# Reading the interface between a minibinder and a DUF952 protein

The surface in question is a patch of two short helical stretches and their neighbouring loops on a DUF952 domain-containing protein from Alphaproteobacteria. A 93-residue minibinder covers it with its first two helices. All structures and effects on binding here are a model's predictions, presumably reasonable, and none has been measured.

Target sequence: MGQVIYKILTVEADAQLQRDASLTQAGIDAADGYIHFSDAAQLETTLEAHFAGHDDLIILAVDAAACGAALRWEPSRDEVLFPHLYGPLKEEMVGARLRLNAARDGLSAFLNGAVA

Starting binder sequence: SAELRARFRRLSRRLWEAAREGRISEAEAYRFSLKFYILFRLYDEGRLSAEDRRRLERVMDLAENRPEEFARRFWAAKEGGSEREAALRLLAQ

The two are predicted to dock like this:
């Protein structure tokens, strides 16, 4: 039973992931050189801090073990370790999806259901 | 407060709209939202002086109304320093 980590995508990026089965780094991920994830405790703060004005997001639940050796836990905000994926995000890594509105309806249930 | 939180959400929305329109980058919308989130929390917790609160409001107005100009000033202020220091320098203006 592995840890679940979460990726925040735009609807457009998720559509591309589903279409291509793989997602190339874009935006902040391209700027930093790895794909940013959050664990369950980090996700709500990341949404509040970085995405408060974004009203149409997809949350991917991903098993950290499915990412293999390309996943590294590295210091970021407040020297807390965050999961960073050095490689493409693949559709086969995705365990569940939530379409998230501005009110964040369903987020708590999604996080509780995805945590083992 | 609810009023201040609503102001921050609107500012973040304007940054992401600007990114969608290509006026700033998505990376900039991501980073600037965090910078304003930190300042909003200090403001809401009563940890900014009256003068710094007024400065924050002016910088928020700039970012909300002219995000590409805000970005230009942010990066000019960052030269030779960290993003945290750049945000503080903008408040001092």
């Amino acid at each position: 039973m592995g840890q679940v980590i979460y990726k925040i995508l735009t609807v457009e990026a998720d559509a591309q992931l589903q279409r291509d089965a793989s997602l190339t780094q874009a935006g902040i991920d391209a700027a930093d050189g790895y794909i940013h994830f959050s664990d369950a405790a980090q996700l709500e703060t990341t949404l509040e801090a970085h995405f408060a004005g974004h009203d149409d997001l997809i949350i991917l639940a991903v098993d950290a073990a499915a990412c293999g050796a390309a996943l590294r836990w590295e210091p970021s905000r407040d020297e807390v370790l965050f999961p960073h994926l050095y490689g493409p995000l693949k559709e086969e890594m995705v365990g569940a999806r939530l379409r998230l509105n501005a009110a964040r309806d369903g987020l708590s249930a999604f996080l509780n259901g995805a945590v083992a | 407060s609810a009023e201040l939180r609503a102001r921050f959400r609107r500012l973040s929305r304007r940054l992401w709209e600007a990114a969608r329109e290509g006026r700033i980058s998505e990376a900039e919308a991501y980073r600037f939202s965090l910078k304003f989130y930190i300042l909003f929390r200090l403001y809401d917790e009563g940890r900014l002086s009256a003068e710094d609160r007024r400065r924050l409001e002016r910088v928020m107005d700039l970012a909300e109304n002219r995000p590409e100009e805000f970005a230009r000033r942010f990066w000019a202020a960052k030269e030779g320093g960290s993003e945290r220091e750049a945000a503080l320098r903008l408040l001092a203006q």

At the start, the binder's first helix lies along the target's loop from Phe51 to His54. Its second helix meets the target's Ile28, Asp32 and Glu48 to His50. Each round makes one or more swaps in the binder and is compared with the best design so far.

1. Is the Ser33His variant predicted to be a poorer binder than the starting design? Yes, far poorer. Ser33, on the second helix, rests against the target's His50, and with histidine there the model finds no convincing placement for the binder. A rigid ring may be too bulky this close to the target. The serine stays.

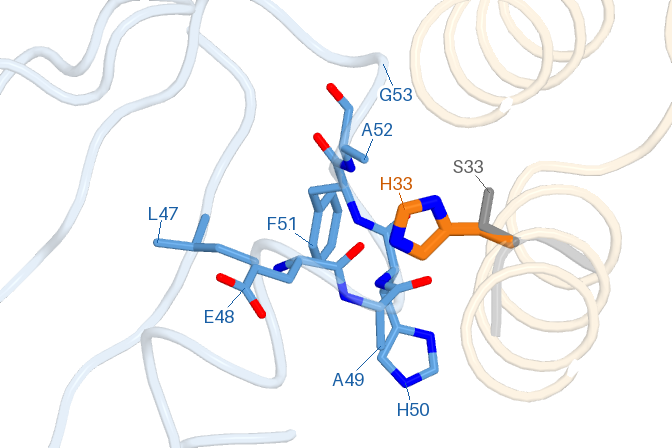
Ser33His overlaid on the earlier pose near target Leu47 to Gly53, with the old side chain gray, the new one orange and target residues blue. In every panel, a dashed line is a polar contact in that particular model; the text goes by what most predictions agree on, which may be fewer bonds.

2. How does Tyr30Trp look for binding? Poor: predicted binding deteriorates sharply. Tyr30, also on the second helix, nestles against the target's Ile28, His50 and Phe51, and its backbone hydrogen-bonds to His50. The variant has no reliable docked position, which suggests that this niche cannot take the wider double ring. Tyrosine is retained.

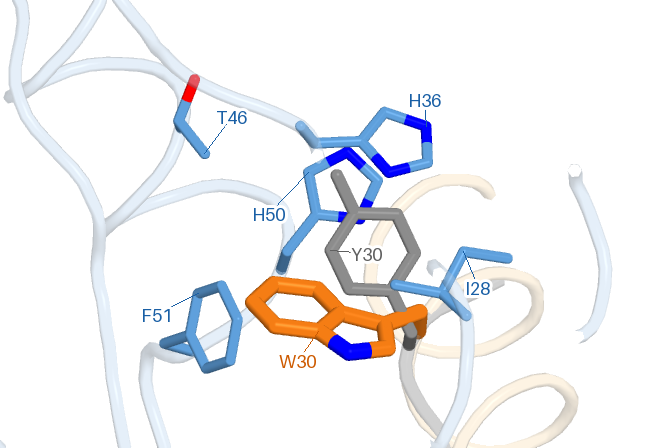
Tyr30Trp overlaid on the earlier pose, with target Ile28, His36, Thr46, His50 and Phe51.

3. In which direction does Tyr37Phe push predicted binding? Steeply downward. Further along the second helix, Tyr37 lies against the target's Glu48 and Ala49 and hydrogen-bonds to Glu48. Phenylalanine lacks only the hydroxyl, yet the modelled complex becomes uncertain. The polar tip seems to matter in this design, so the swap is dropped.

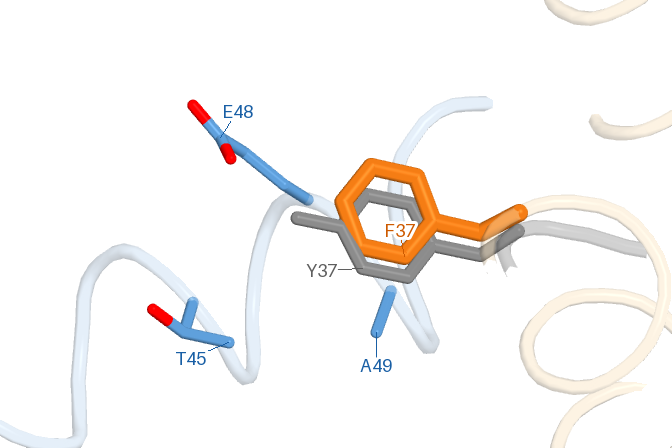
Tyr37Phe overlaid on the earlier pose, beside target Thr45, Glu48 and Ala49.

4. Is it true that Arg13Glu, Ala27Leu and Tyr37Arg together would impair recognition of the target? True, the model expects severe impairment. Arg13 on the first helix touches the target's Gly53, and Ala27 on the second touches its Ile28. The swaps reverse a charge, enlarge a small contact residue and remove the ring at 37. No trustworthy complex emerges, the blame cannot be divided, and none is kept.

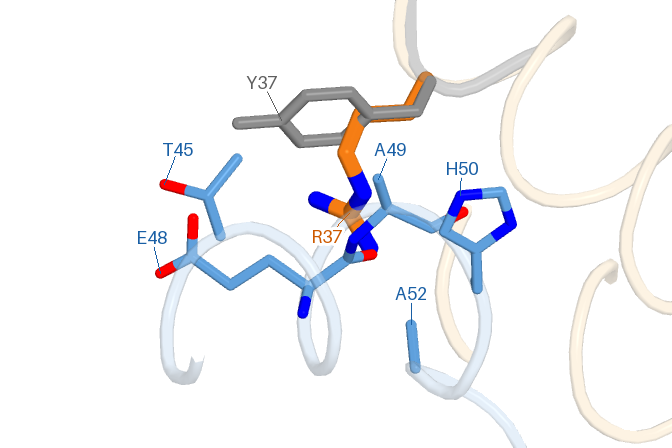
Tyr37Arg overlaid on the earlier pose, with target Thr45, Glu48, Ala49, His50 and Ala52.

5. What do Glu26Asp, Leu34Gly and Asp44Glu, all on the second helix, mean for target engagement? Probably stronger engagement. Residue 26 only grazes the target's Gly27 before and after, and residue 44 has no lasting contact either way. Gly34 gives up leucine's contact with the target's His50 but keeps the backbone-to-backbone hydrogen bond with Ala49, while the binder's Ser33 gains a bond to the Ala49 backbone. The helix may settle more comfortably, though no swap can be credited alone. All three carry forward.

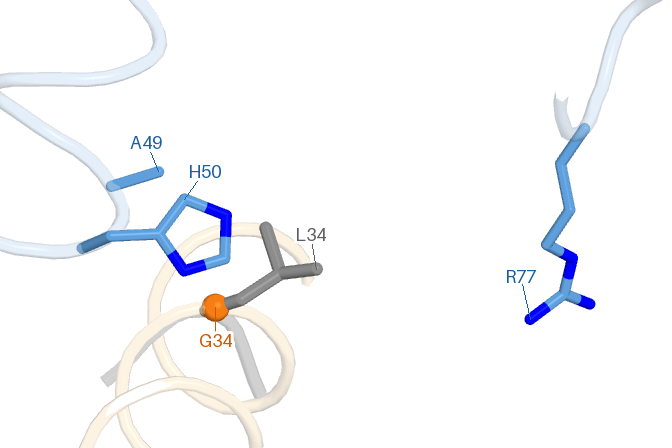
Leu34Gly beside target Ala49, His50 and Arg77.

6. Is the variant with Ala27Ile, Arg31Met and Tyr37Ile predicted to bind more poorly than the best design so far? Yes, much more poorly. Ile27 reaches the target's Gly27 as well as Ile28, but Met31 loses arginine's salt bridge with the target's Asp32. Tyr37 by now covers the target's Thr45, Glu48 and Ala49, without its earlier hydrogen bond, whereas Ile37 reaches only Ala49. The bond from the binder's Ser33 to Ala49 also disappears. These losses plausibly outweigh the gain, and the set is discarded.

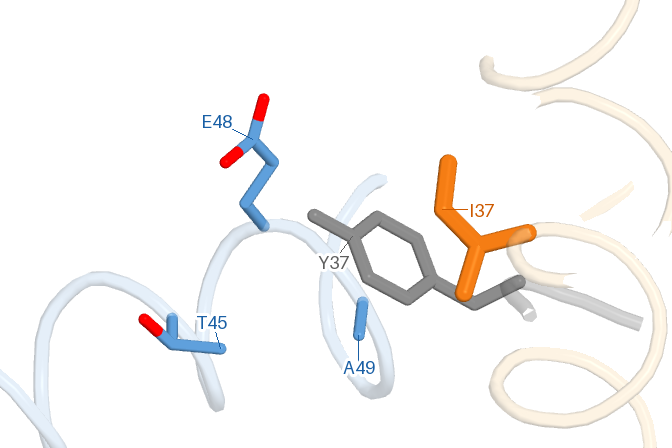
Tyr37Ile beside target Thr45, Glu48 and Ala49.

7. How does Trp16Asn look for binding? Poor, with a large predicted loss. Trp16, on the first helix, hydrogen-bonds to the backbone of the target's His50 and leans on Phe51 and His54. Asparagine trades all this for a bond to the target's Ala52 backbone. The binder's Ser33 and Gly34 also lose their hold on Ala49 and His50, so the big ring may help seat both helices. Tryptophan stays.

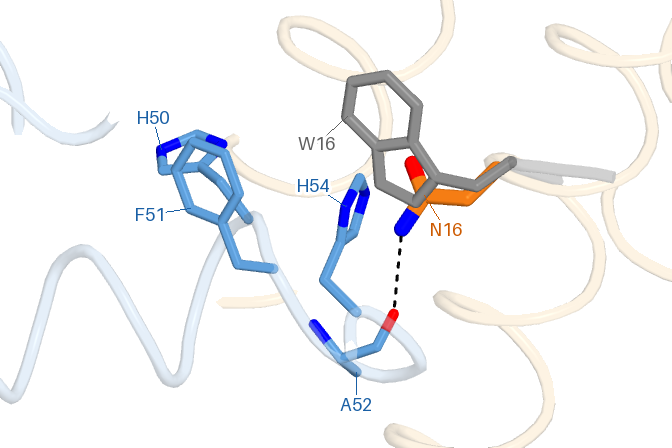
Trp16Asn with target His50, Phe51, Ala52 and His54.

8. In which direction do Gly34Tyr and Tyr37Trp push predicted binding? Upward. Tyr34 preserves the backbone bond with the target's Ala49 and adds contact with Ala49, His50 and Arg77. Trp37 covers the target's Thr45, Glu48 and Ala49, as tyrosine did. The binder's Ser33 loses its bond to Ala49, but the extra aromatic surface may more than compensate. The pair is kept, with the credit undivided. Evidently position 37 can do without a hydroxyl in this setting, although tryptophan still offers a polar ring NH.

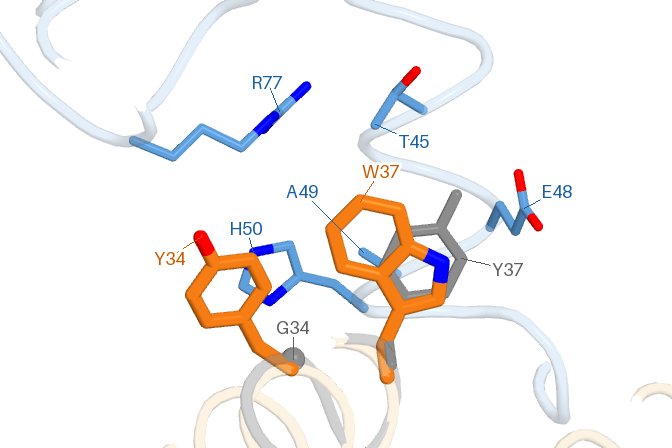
Gly34Tyr and Tyr37Trp with target Thr45, Glu48, Ala49, His50 and Arg77.

9. Would Phe8Asp with Arg9Lys impair recognition of the target? Yes, heavily, by prediction. Both original residues sit on the first helix against the target's Ala52, and the variant cannot be placed with confidence. Putting a charge in place of a greasy ring beside an alanine is the more suspicious change, but neither swap is tested alone. Both are dropped.

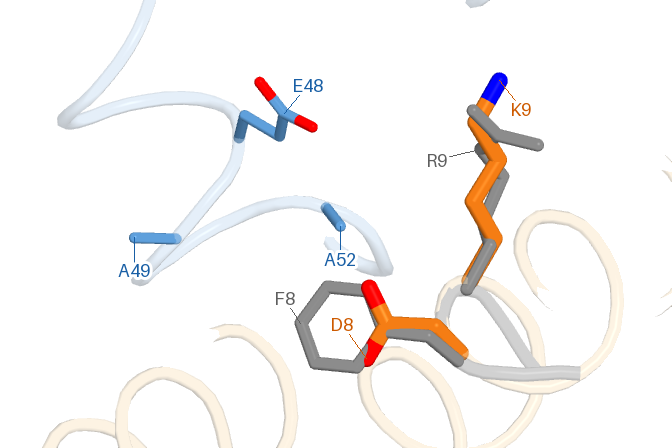
Phe8Asp and Arg9Lys overlaid on the earlier pose, near target Glu48, Ala49 and Ala52.

10. What does Asp26Leu mean for target engagement? Probably far weaker engagement. Asp26 merely brushes the target's Gly27, yet with leucine the model no longer settles on a complex. The contacts do not explain so large an effect. Aspartate remains.

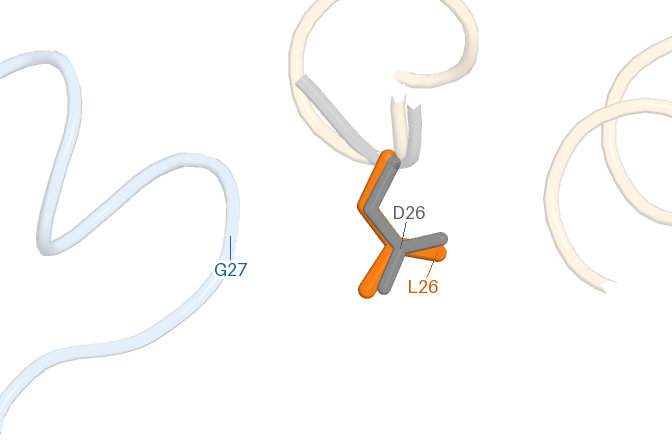
Asp26Leu overlaid on the earlier pose, next to target Gly27.

11. Is the variant with Trp16Tyr and Arg31Tyr expected to be a poorer binder than the best design so far? Yes, by a wide margin, and its position on the target is uncertain. Tyrosine at 16 is aromatic but may not match tryptophan's reach across the target's His50, Phe51 and His54. Tyrosine at 31 cannot replace the salt bridge that arginine, lying against the target's Ile28, makes with Asp32. Either could be responsible, and neither is kept.

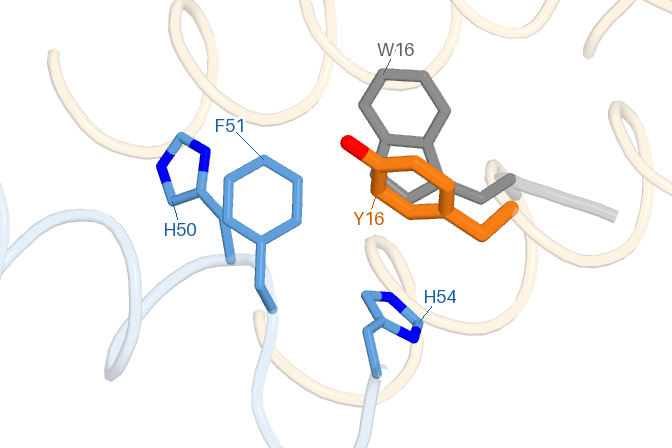
Trp16Tyr with target His50, Phe51 and His54.

12. How does Ser33Asn look for binding? Promising: predicted binding improves. Where serine only touches the target's His50, asparagine touches Ala49 too and hydrogen-bonds to the backbone of Glu48, Ala49 and Ala52. The binder's Ser12 also gains a bond to the Ala52 backbone. A compact amide can both donate and accept hydrogen bonds, and it seems to fit here as the histidine ring did not. This swap earns the credit alone and carries forward.

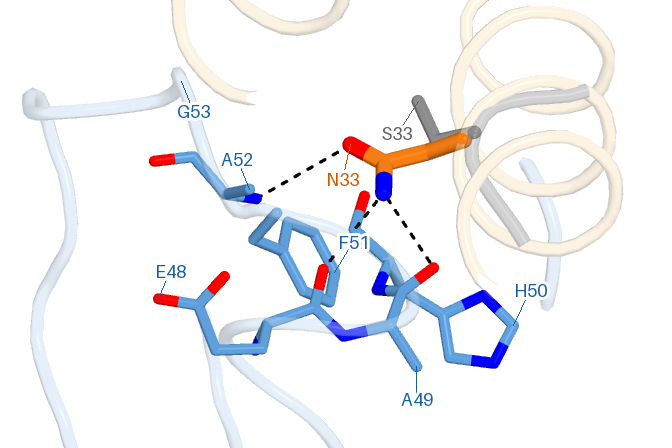
Ser33Asn with target Glu48 to Gly53.

13. In which direction do Ser12Val, Asn33Met and Arg41Glu push predicted binding? Far downward. Ser12, on the first helix, bonds to the backbone of the target's Ala52 and Gly53, while Arg41 has no persistent target contact. Valine and methionine cannot supply the side-chain hydrogen bonds of serine and asparagine, a likely reason why no dependable complex appears. The set is rejected.

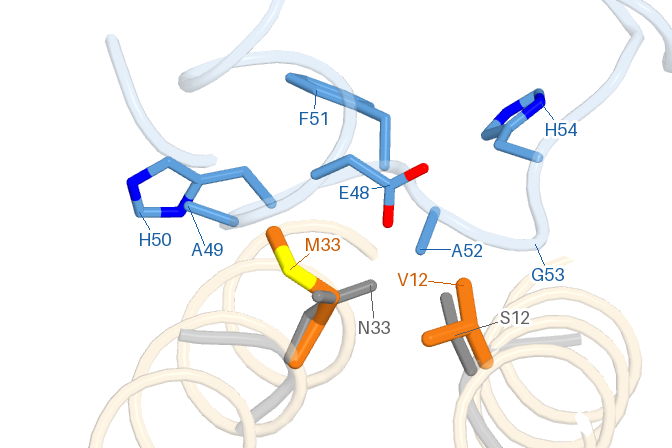
Ser12Val and Asn33Met overlaid on the earlier pose, with target Glu48 to His54.

14. Is it true that Tyr30Arg, Arg31Glu and Tyr34His would impair recognition? True, the predicted damage is large, with no credible docking. The swaps replace the tyrosines flanking the target's His50 and put a negative charge opposite its Asp32. Lost packing and repulsion could both contribute, and all three are set aside.

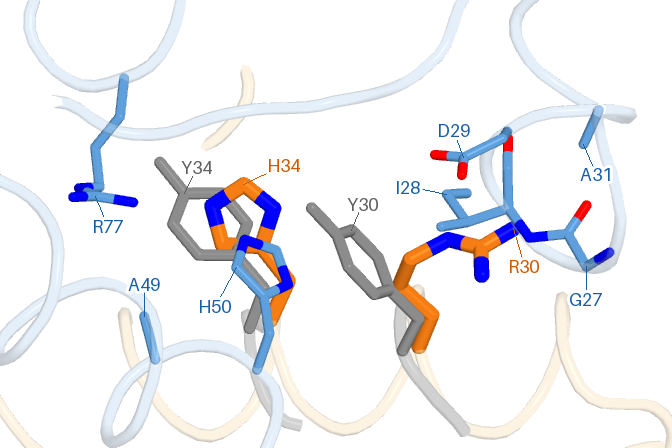
Tyr30Arg and Tyr34His overlaid on the earlier pose, with target Gly27, Ile28, Asp29, Ala31, Ala49, His50 and Arg77.

15. What do Arg9Asn and Asn33Met mean for target engagement? Probably much weaker engagement. Arg9 touches the target's Ala52 and bonds to its backbone, and Asn33 grips the backbone of the same stretch. Without them the binding position is unresolved. Methionine at 33 is shared with round 13, which casts suspicion on it without isolating it. Neither swap stays.

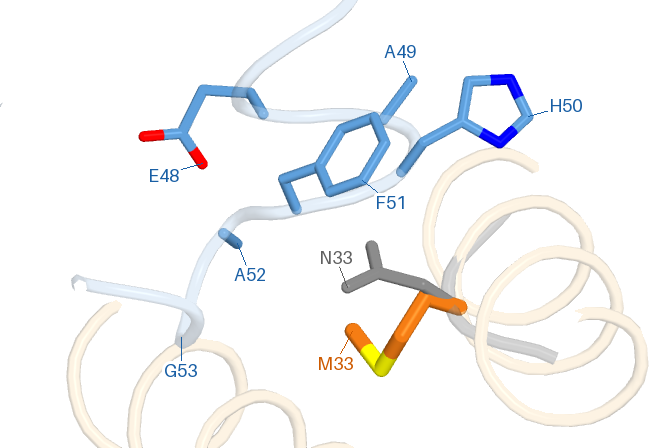
Asn33Met overlaid on the earlier pose, with target Glu48 to Gly53.

16. Is the Arg9Gln variant predicted to be a poorer binder than the best design so far? No, it is about equivalent. Glutamine still touches the target's Ala52. It loses arginine's bond to that backbone but also removes a positive charge near the target's Arg104, and the two effects may cancel. With no clear gain, Arg9 stays.

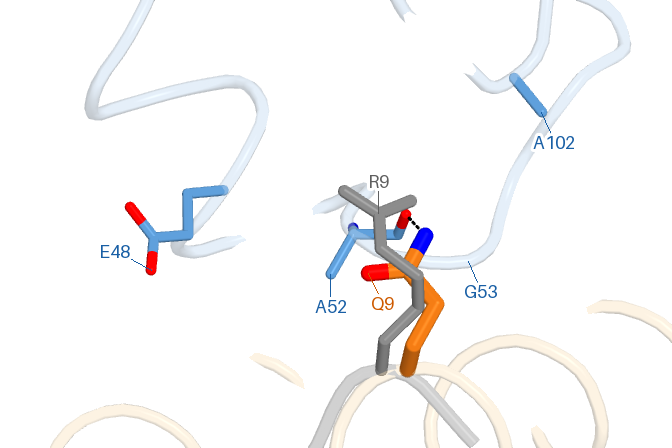
Arg9Gln with target Glu48, Ala52, Gly53 and Ala102.

The best design overall comes from round 12. It differs from the start by Glu26Asp, Ser33Asn, Leu34Tyr, Tyr37Trp and Asp44Glu, and is predicted to bind far better, with a confidently modelled interface.

Final binder sequence: SAELRARFRRLSRRLWEAAREGRISDAEAYRFNYKFWILFRLYEEGRLSAEDRRRLERVMDLAENRPEEFARRFWAAKEGGSEREAALRLLAQ

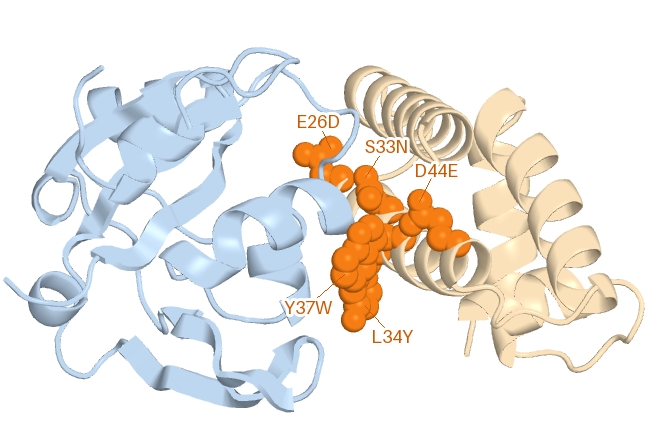
The whole final complex, with the target pale blue, the binder pale orange and side chains that differ from the start as orange spheres.

What does this target want from a binder? The predictions favor small polar side chains that bond to its exposed backbone from Glu48 to Gly53, above all the binder's Asn33, alongside Ser12. Around them they favor aromatic rings: Trp16 against the target's Phe51 and His54, Tyr30 between its Ile28 and His50, and Tyr34 and Trp37 over the patch from Thr45 to His50 and Arg77. The binder's Arg31 pairs with the target's Asp32, and its Phe8 covers Ala52, though both are only changed in company. Position 9 accepts arginine or glutamine.

The predictions argue against histidine and probably methionine at 33, a larger ring at 30, shrinking Trp16, and phenylalanine or a non-aromatic residue at 37. They also disfavor leucine at 26, even though that position scarcely meets the target.